User: The target is glutathione S-transferase theta-1-like from Onthophagus taurus: MSSTFKLYFDFMSPPSRGLLIILKMSKIPFEGVLIQLHKGQHLTEEYKNNISRFGKVPVLEEIETNFTLTESVAILRYLQREKGLLDDLYPANSQKQARVDEFLEWEHNNLRASCAMYFYFKSVMPRITASAPDPIFMNFYKNQMEESFDALEKLWIQDKPFITGNKLSAADIFAISDYYQARLTGYDGCKNRPKLTKWMKMVQKELGPYLDEVNQTVNKIIQKNPVTN

The starting minibinder is: DKKSKKKKKLIKKFLEMMSAFFGHDPFHEEFMKFLVEEAAEASGNNSFLDKFEKILDNDDDEDSKELFIDLLFGDDDD

Modelled complex:
Amino acid sequence: MSSTFKLYFDFMSPPSRGLLIILKMSKIPFEGVLIQLHKGQHLTEEYKNNISRFGKVPVLEEIETNFTLTESVAILRYLQREKGLLDDLYPANSQKQARVDEFLEWEHNNLRASCAMYFYFKSVMPRITASAPDPIFMNFYKNQMEESFDALEKLWIQDKPFITGNKLSAADIFAISDYYQARLTGYDGCKNRPKLTKWMKMVQKELGPYLDEVNQTVNKIIQKNPVTN
Amino acid sequence: DKKSKKKKKLIKKFLEMMSAFFGHDPFHEEFMKFLVEEAAEASGNNSFLDKFEKILDNDDDEDSKELFIDLLFGDDDD
Repeated sequence: MSSTFKLYFDFMSPPSRGLLIILKMSKIPFEGVLIQLHKGQHLTEEYKNNISRFGKVPVLEEIETNFTLTESVAILRYLQREKGLLDDLYPANSQKQARVDEFLEWEHNNLRASCAMYFYFKSVMPRITASAPDPIFMNFYKNQMEESFDALEKLWIQDKPFITGNKLSAADIFAISDYYQARLTGYDGCKNRPKLTKWMKMVQKELGPYLDEVNQTVNKIIQKNPVTN
Repeated sequence: DKKSKKKKKLIKKFLEMMSAFFGHDPFHEEFMKFLVEEAAEASGNNSFLDKFEKILDNDDDEDSKELFIDLLFGDDDD
């Protein structure tokens, strides 16, 4: 039986990994379409004209209505609104859903953004320039990222098993996806953060084989890049 | 001059690819232009762009991915 959805993705994309987990755990039928970021397939005119004018992943395509939608959180909200299959991952209860939204708004501009900036200046620019990382800029962006991990532990998680309470939600899934992006540089956000470490173990247990599946490429890189912090 | 244009085009393509890896585009167009210019001037005669170009031309999906991982995360070339 053909899927009603296609998801255009790459395993190296944190929001792609998040949506893959959400779709699989919610048993929403879909076809995964790999877009090879390392070959620039997301930047071709064919991809931009037909799939994403922004040249990005992930993109959801609803086949029956010929509808494409970008932005992982917009896709999350569309799936709950249209399918109602996300249960506690994105609850229908208004106040519970508002708690997930509150975190997702913070996470986009804080944890995700700071992990991206750190990765860029730690791992990307030195490779292009064949130089050591600039210590001033690298330390500045490291501090921004560490403030986000501190806030995640101390302000969001606190003593709870999951970000919004006693049940796993999309908040946890997107947060762990961005944690792994920092980990690719050798930075372990859980080091010296015992409440975040406990949260990590809880989320890993709940996601089980779904996390292992989406992290295939991430795990190869981590094996080559040990923890350095 | 033609080498300089090709170099900047390859650097721009690489930086645009990395934006997708972040899941977030942290750069304005003007900052991207600045980074391309700075990287082009700083990269000199290193082998990074040659390796990247070969990865783009590689038709073997698994081999090209492993070469890319080595380019970005592997040991530095001497």

Reply: All structures and binding outcomes here are computed, not measured.

User: The first step puts glycine in place of the binder's Phe22, which touches target Ala116, Phe119 and Tyr120, and valine in place of Leu72, which touches target Val124 and Arg127. How well does it bind?

Reply: Probably about as well as the starting design, which remains the template. Gly22 only grazes target Ala116, and Val72 keeps a backbone hydrogen bond to Arg127. New contacts from binder His28 and Met32 may offset the lost ring.

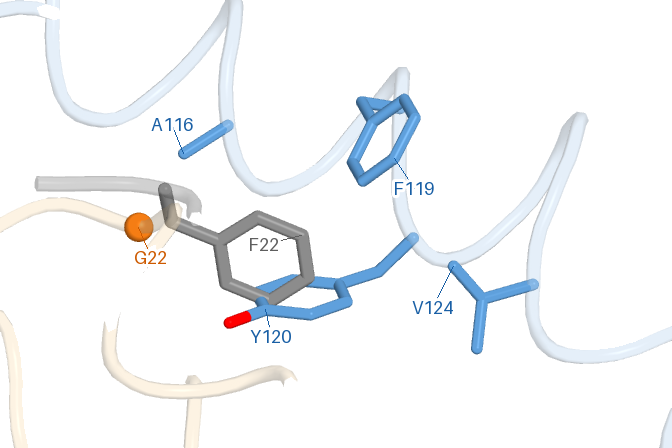
Glycine in place of Phe22 by target Ala116, Phe119 and Tyr120, with the old side chain gray, the new orange and the target blue. In every panel, a dashed line is a polar contact in that particular model; some don't hold up in repeat predictions, and the text doesn't count them.

User: Next is valine in place of Leu72 again, with leucine for Val36, which has no steady contact, and valine for Ile55, which grazes target His38 and Lys39. Which binds more strongly, variant or template?

Reply: They look equivalent in the predictions, so the template stays. Leu36 reaches target Met125 and Val72 meets Phe119, but contacts fade elsewhere, perhaps cancelling the gains.

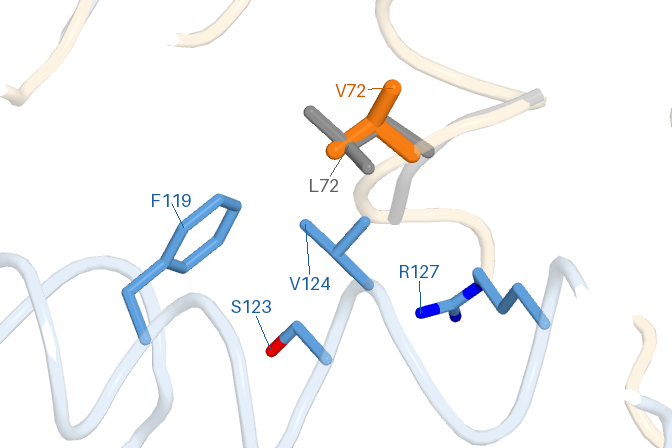
Valine in place of Leu72, near target Phe119, Val124 and Arg127.

User: Does it attach better with methionine in place of Glu16, leucine for Phe52 and aspartate for Ser64? Glu16 touches target Leu43, Phe52 grazes His38, and Ser64 hydrogen-bonds to His38.

Reply: No, it is predicted to attach about as before, and the template stands. Met16 still touches Leu43, and Leu52 makes no steady contact. Asp64 forms a salt bridge with target Lys39, but binder Glu62 loses its own to Lys220, possibly an even trade.

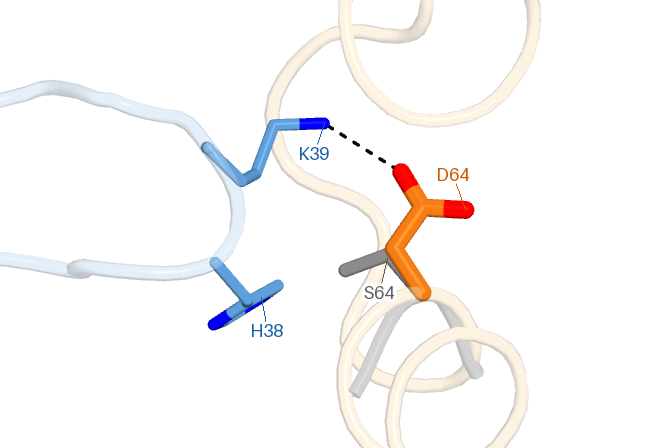
Aspartate in place of Ser64, beside target His38 and Lys39.

User: Is affinity gained or lost with asparagine in place of Phe52 and tyrosine in place of Leu71? The old residues only brush target His38 and Arg127, respectively.

Reply: Predicted affinity drops sharply, and the pair is dropped. No reliable pose emerges, so contacts cannot explain it. Position 52 tolerated leucine and may need a hydrophobic residue to support the binder's fold, though Tyr71 could equally be responsible.

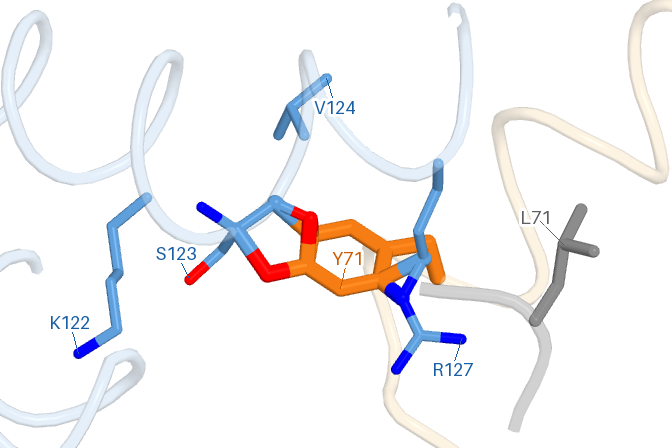
Tyrosine in place of Leu71, near target Lys122, Ser123 and Arg127.

User: How does it bind with valine in place of Asp25, which grazes target Lys56, and phenylalanine in place of Leu35, which grazes Tyr120 and Met125?

Reply: Probably much as before, so neither is kept. Val25 remains marginal. Phe35 rests against target Phe121, but that aromatic contact seems to add little.

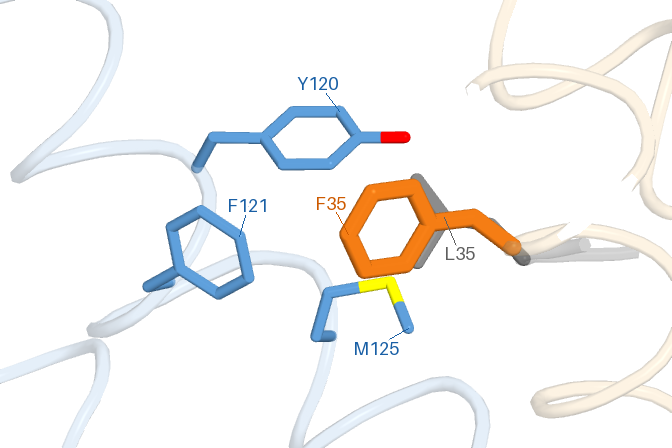
Phenylalanine in place of Leu35, with target Tyr120, Phe121 and Met125.

User: Rank tyrosine in place of Phe27, plus methionine for Glu62, against the template. Phe27 lies against target Met117 and Tyr120, and Glu62 pairs with Lys220.

Reply: The two are predicted to be level, so the template stays. Neither new residue holds a steady contact, suggesting that the old ring contact and salt bridge are dispensable.

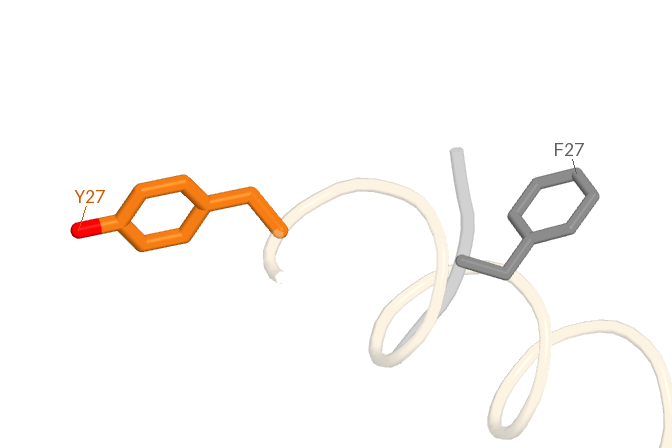
Tyrosine in place of Phe27, with the old binder laid onto the new pose and no target residue close enough to draw.

User: Does it attach better with isoleucine in place of Met17, leucine for Glu38 and leucine for Lys65? Met17 touches target His38, Gly40 and His42, Lys65 touches His38, and binder Glu38 has no steady partner.

Reply: Yes, it is predicted to, and this becomes the template. Ile17 adds target Leu37 to its contacts, Leu65 still holds His38, and Leu38 stays off the interface. The binder's first helix also gains backbone hydrogen bonds to target Tyr120. Branched isoleucine may fit its patch more snugly, but no change is tested alone.

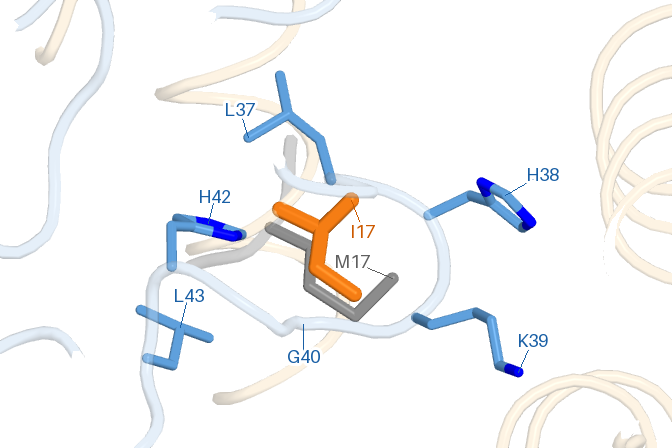
Isoleucine in place of Met17, among target Leu37, His38, Gly40 and His42.

User: What happens to affinity with isoleucine in place of Ser19, whose backbone bonds to target Tyr120, and proline in place of Asp76, which now skims Arg127?

Reply: It gains predicted affinity, and both changes are carried forward. Ile19 keeps the backbone bond, Pro76 has no steady contact, and binder Ala39 now meets target Ile128. These small shifts do not clearly explain the gain.

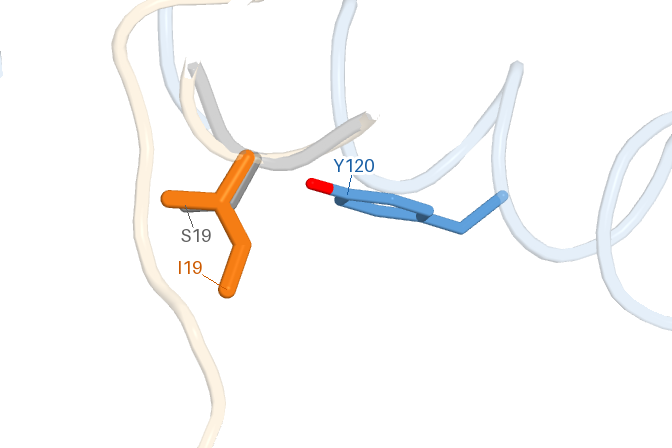
Isoleucine in place of Ser19, beside target Tyr120.

User: How does it bind with leucine in place of His24, which touches target Arg112, Ala113 and Ala116, and glutamate in place of Leu72, now against Phe119 and Arg127?

Reply: Probably less well, so the template holds. Leu24 retains only Ala116. Glu72 adds hydrogen bonds to target Ser123 but puts a charge against Phe119. Either the smaller contact area or the cost of shielding that charge from water could be responsible.

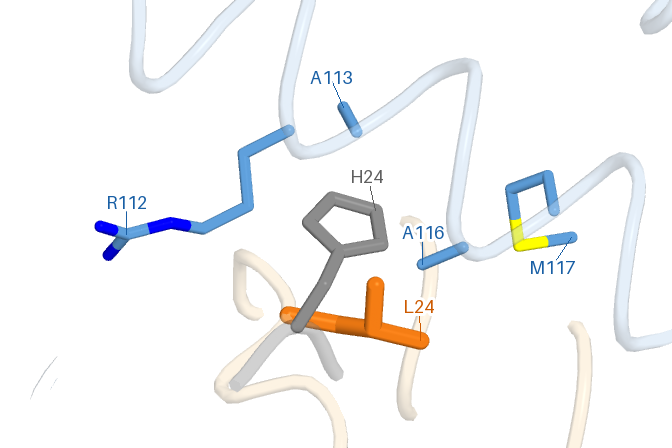
Leucine in place of His24, near target Arg112, Ala113 and Ala116.

User: Rank aspartate in place of Ala20, plus threonine for Phe22, against the template. Ala20 touches target Leu37 and His42, while Phe22 touches Ala116, Phe119 and Gln181.

Reply: They look equivalent in the predictions, and neither change is kept. Asp20 also reaches target Lys56 and hydrogen-bonds to the Val57 backbone. Thr22 keeps the ring's partners and adds Tyr120. As with glycine, an aromatic residue seems optional here.

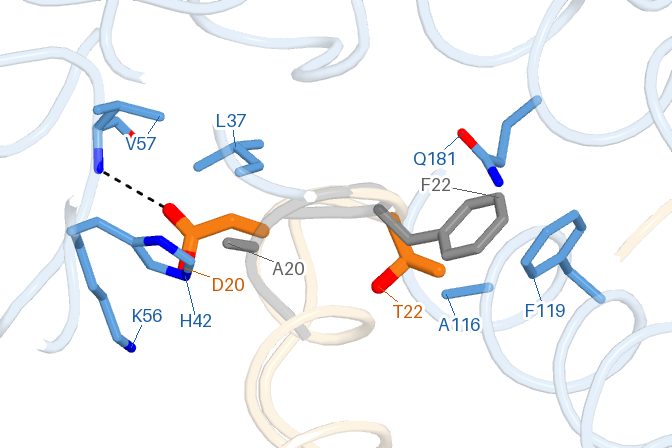
Threonine in place of Phe22 and aspartate in place of Ala20, with target Leu37, His42, Val57 and Phe119.

User: Does it attach better with asparagine in place of Phe14, which lies on target Val124 and Ile128, and glutamate in place of Ala42, which touches Thr129?

Reply: No, it is predicted to attach far less well, so both are discarded. There is no dependable pose. Polar asparagine would be a poor cover for those two hydrophobic residues, though Glu42 may contribute.

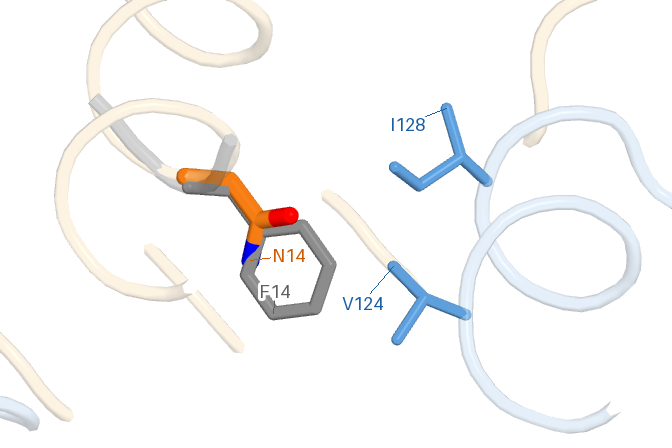
Asparagine in place of Phe14, by target Val124 and Ile128.

User: Is affinity gained or lost with leucine in place of Asp61, which hydrogen-bonds to target Gln36, and asparagine in place of Ile69, which touches Ile221?

Reply: The predicted loss is large, and the template stays. Again no pose can be trusted. Removing either the hydrogen bond or the hydrophobic pairing might unseat the binder's fourth helix.

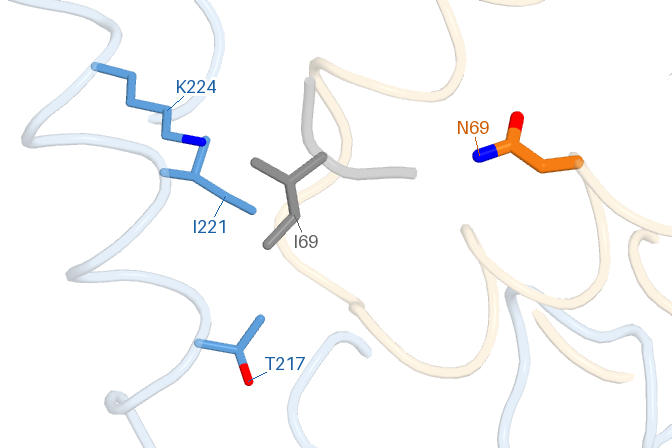
Asparagine in place of Ile69 near target Thr217, Ile221 and Lys224, with the variant laid onto the earlier pose.

User: How does it bind with valine in place of Ala39, which touches target Ile128, and serine in place of Asn58, whose backbone bonds to target Lys39?

Reply: Probably about as before, so neither is adopted. Val39 also reaches Thr129, apparently to little effect. Ser58 keeps the bond, which likely needs no particular side chain.

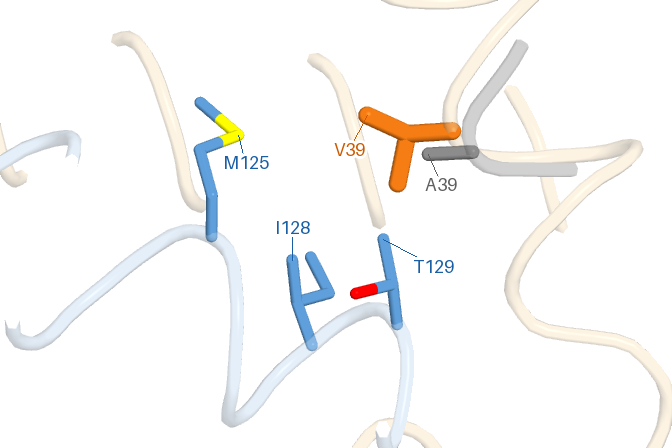
Valine in place of Ala39, with target Met125, Ile128 and Thr129.

User: Rank isoleucine in place of Phe21, plus valine for Leu72, against the template. Phe21 touches target Met12, and Leu72 touches Phe119 and Arg127.

Reply: The variant is predicted to be stronger and becomes the template. Ile21 touches Met12 and Leu37 and makes a backbone hydrogen bond to target Gln181, while Val72 keeps leucine's partners. Smaller side chains may let the binder settle closer. Val72 appeared in two neutral steps, which hints at Ile21 without isolating it.

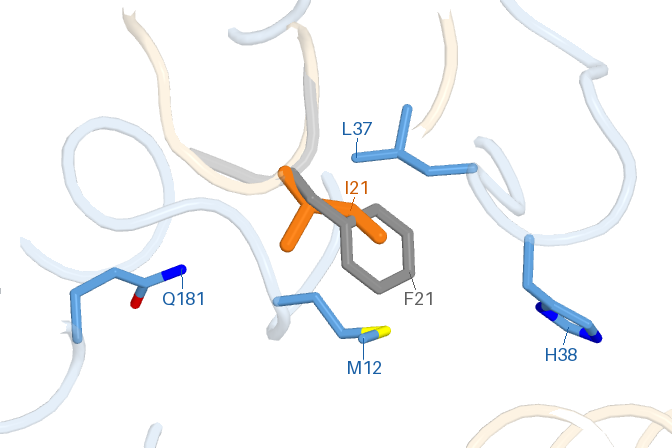
Isoleucine in place of Phe21, among target Met12, Leu37 and Gln181.

User: Does it attach better with glutamate in place of Asp61, beside target Gln36, and aspartate in place of Phe73, which sits against Phe119, Leu184 and Ile221?

Reply: No, predicted attachment is far weaker, and the template stands. Glu61 still touches Gln36, but Asp73 loses Phe119 and Leu184 and only skims Ile221. Swapping a large ring for a small charge in this hydrophobic pocket is the likelier cause.

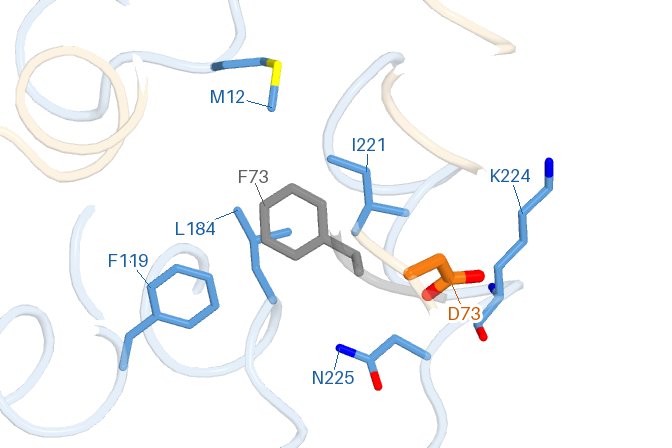
Aspartate in place of Phe73, with target Phe119, Leu184 and Ile221.

User: What happens to affinity with tyrosine in place of His24, now against target Ala113, Ala116, Met117 and Tyr120, and lysine in place of Ala42, against Thr129?

Reply: Neither gain nor loss is predicted, so the template stays. Tyr24 keeps histidine's contacts, suggesting that either flat ring fits. Lys42 only brushes target Thr129 and Ser131.

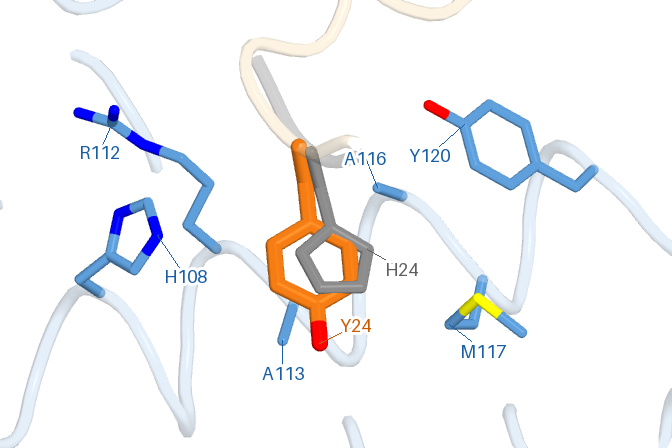
Tyrosine in place of His24, near target Ala113, Ala116, Met117 and Tyr120.

User: How does it bind with valine in place of Asp61, beside target Gln36, and leucine in place of Val72, against Phe119 and Arg127?

Reply: Probably less well, so neither is kept. Both retain their partners, but binder Phe22 loses target Cys115 and Tyr120, and Glu16 loses its backbone bond to His42. The binder may shift subtly, with either change responsible.

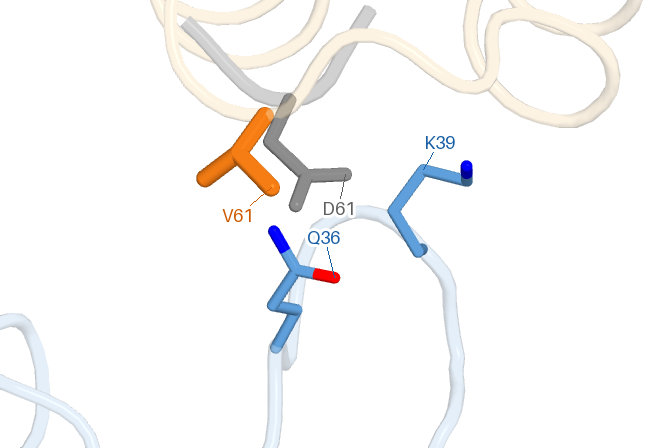
Valine in place of Asp61, by target Gln36 and Lys39.

User: Rank tyrosine in place of Ile17, plus aspartate for Ile55, against the template. Ile17 touches target Leu37, His38, Gly40 and His42, while Ile55 grazes His38 and Lys39.

Reply: The template is predicted to bind far more strongly and stays. Tyr17 gains target Lys39, Leu43 and a hydrogen bond to the Gly40 backbone, but loses Leu37. Asp55 has no steady contact. The ring may be too bulky, or the new charge may disturb the binder's third helix.

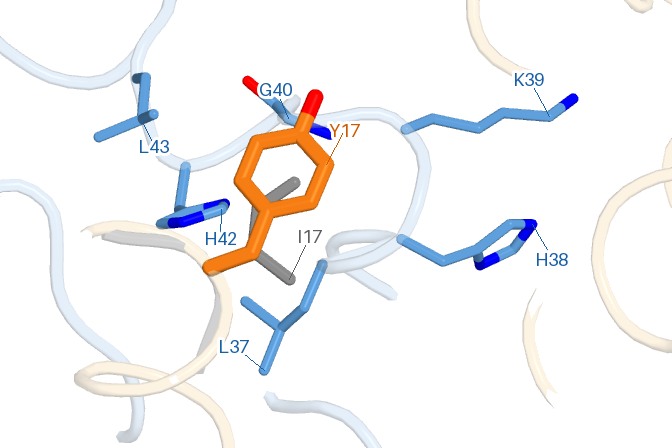
Tyrosine in place of Ile17, among target Leu37, His38, Gly40 and Leu43.

User: Which design is best overall, and what does this target want?

Reply: The best carries Ile17, Ile19, Ile21, Leu38, Leu65, Val72 and Pro76, and is predicted to bind far better than the start: DKKSKKKKKLIKKFLEIMIAIFGHDPFHEEFMKFLVELAAEASGNNSFLDKFEKILDNDDDEDSLELFIDLVFGDPDD

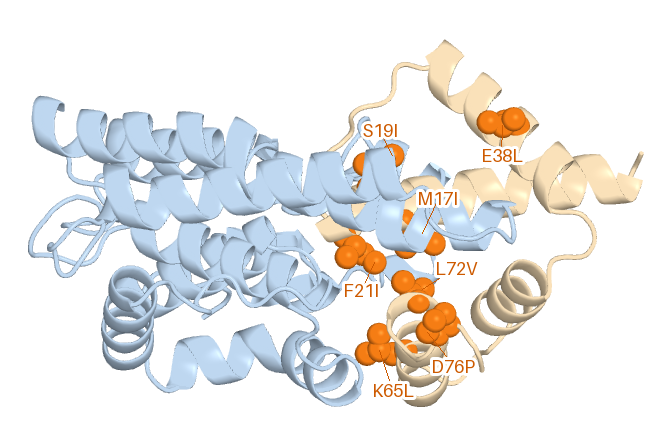
The final complex, with the target pale blue, the binder pale orange and side chains that differ from the start as orange spheres.

The predictions favor hydrophobic anchors on the binder's first and fourth helices: Phe14 on target Val124 and Ile128, Ile69 on Ile221, and Phe73 against Phe119, Leu184 and Ile221. They also favor compact branched residues, with Ile17 by target Leu37 and His38, Ile21 by Met12, and Val72 by Phe119. A flat ring suits binder position 24, while positions 22, 27 and 62 appear tolerant.

Polar or charged residues at binder positions 14, 52, 55, 69, 72 and 73 look best avoided, as do tyrosine at 17 or 71 and replacements for Asp61. Each appears only alongside another change, so individual blame remains uncertain.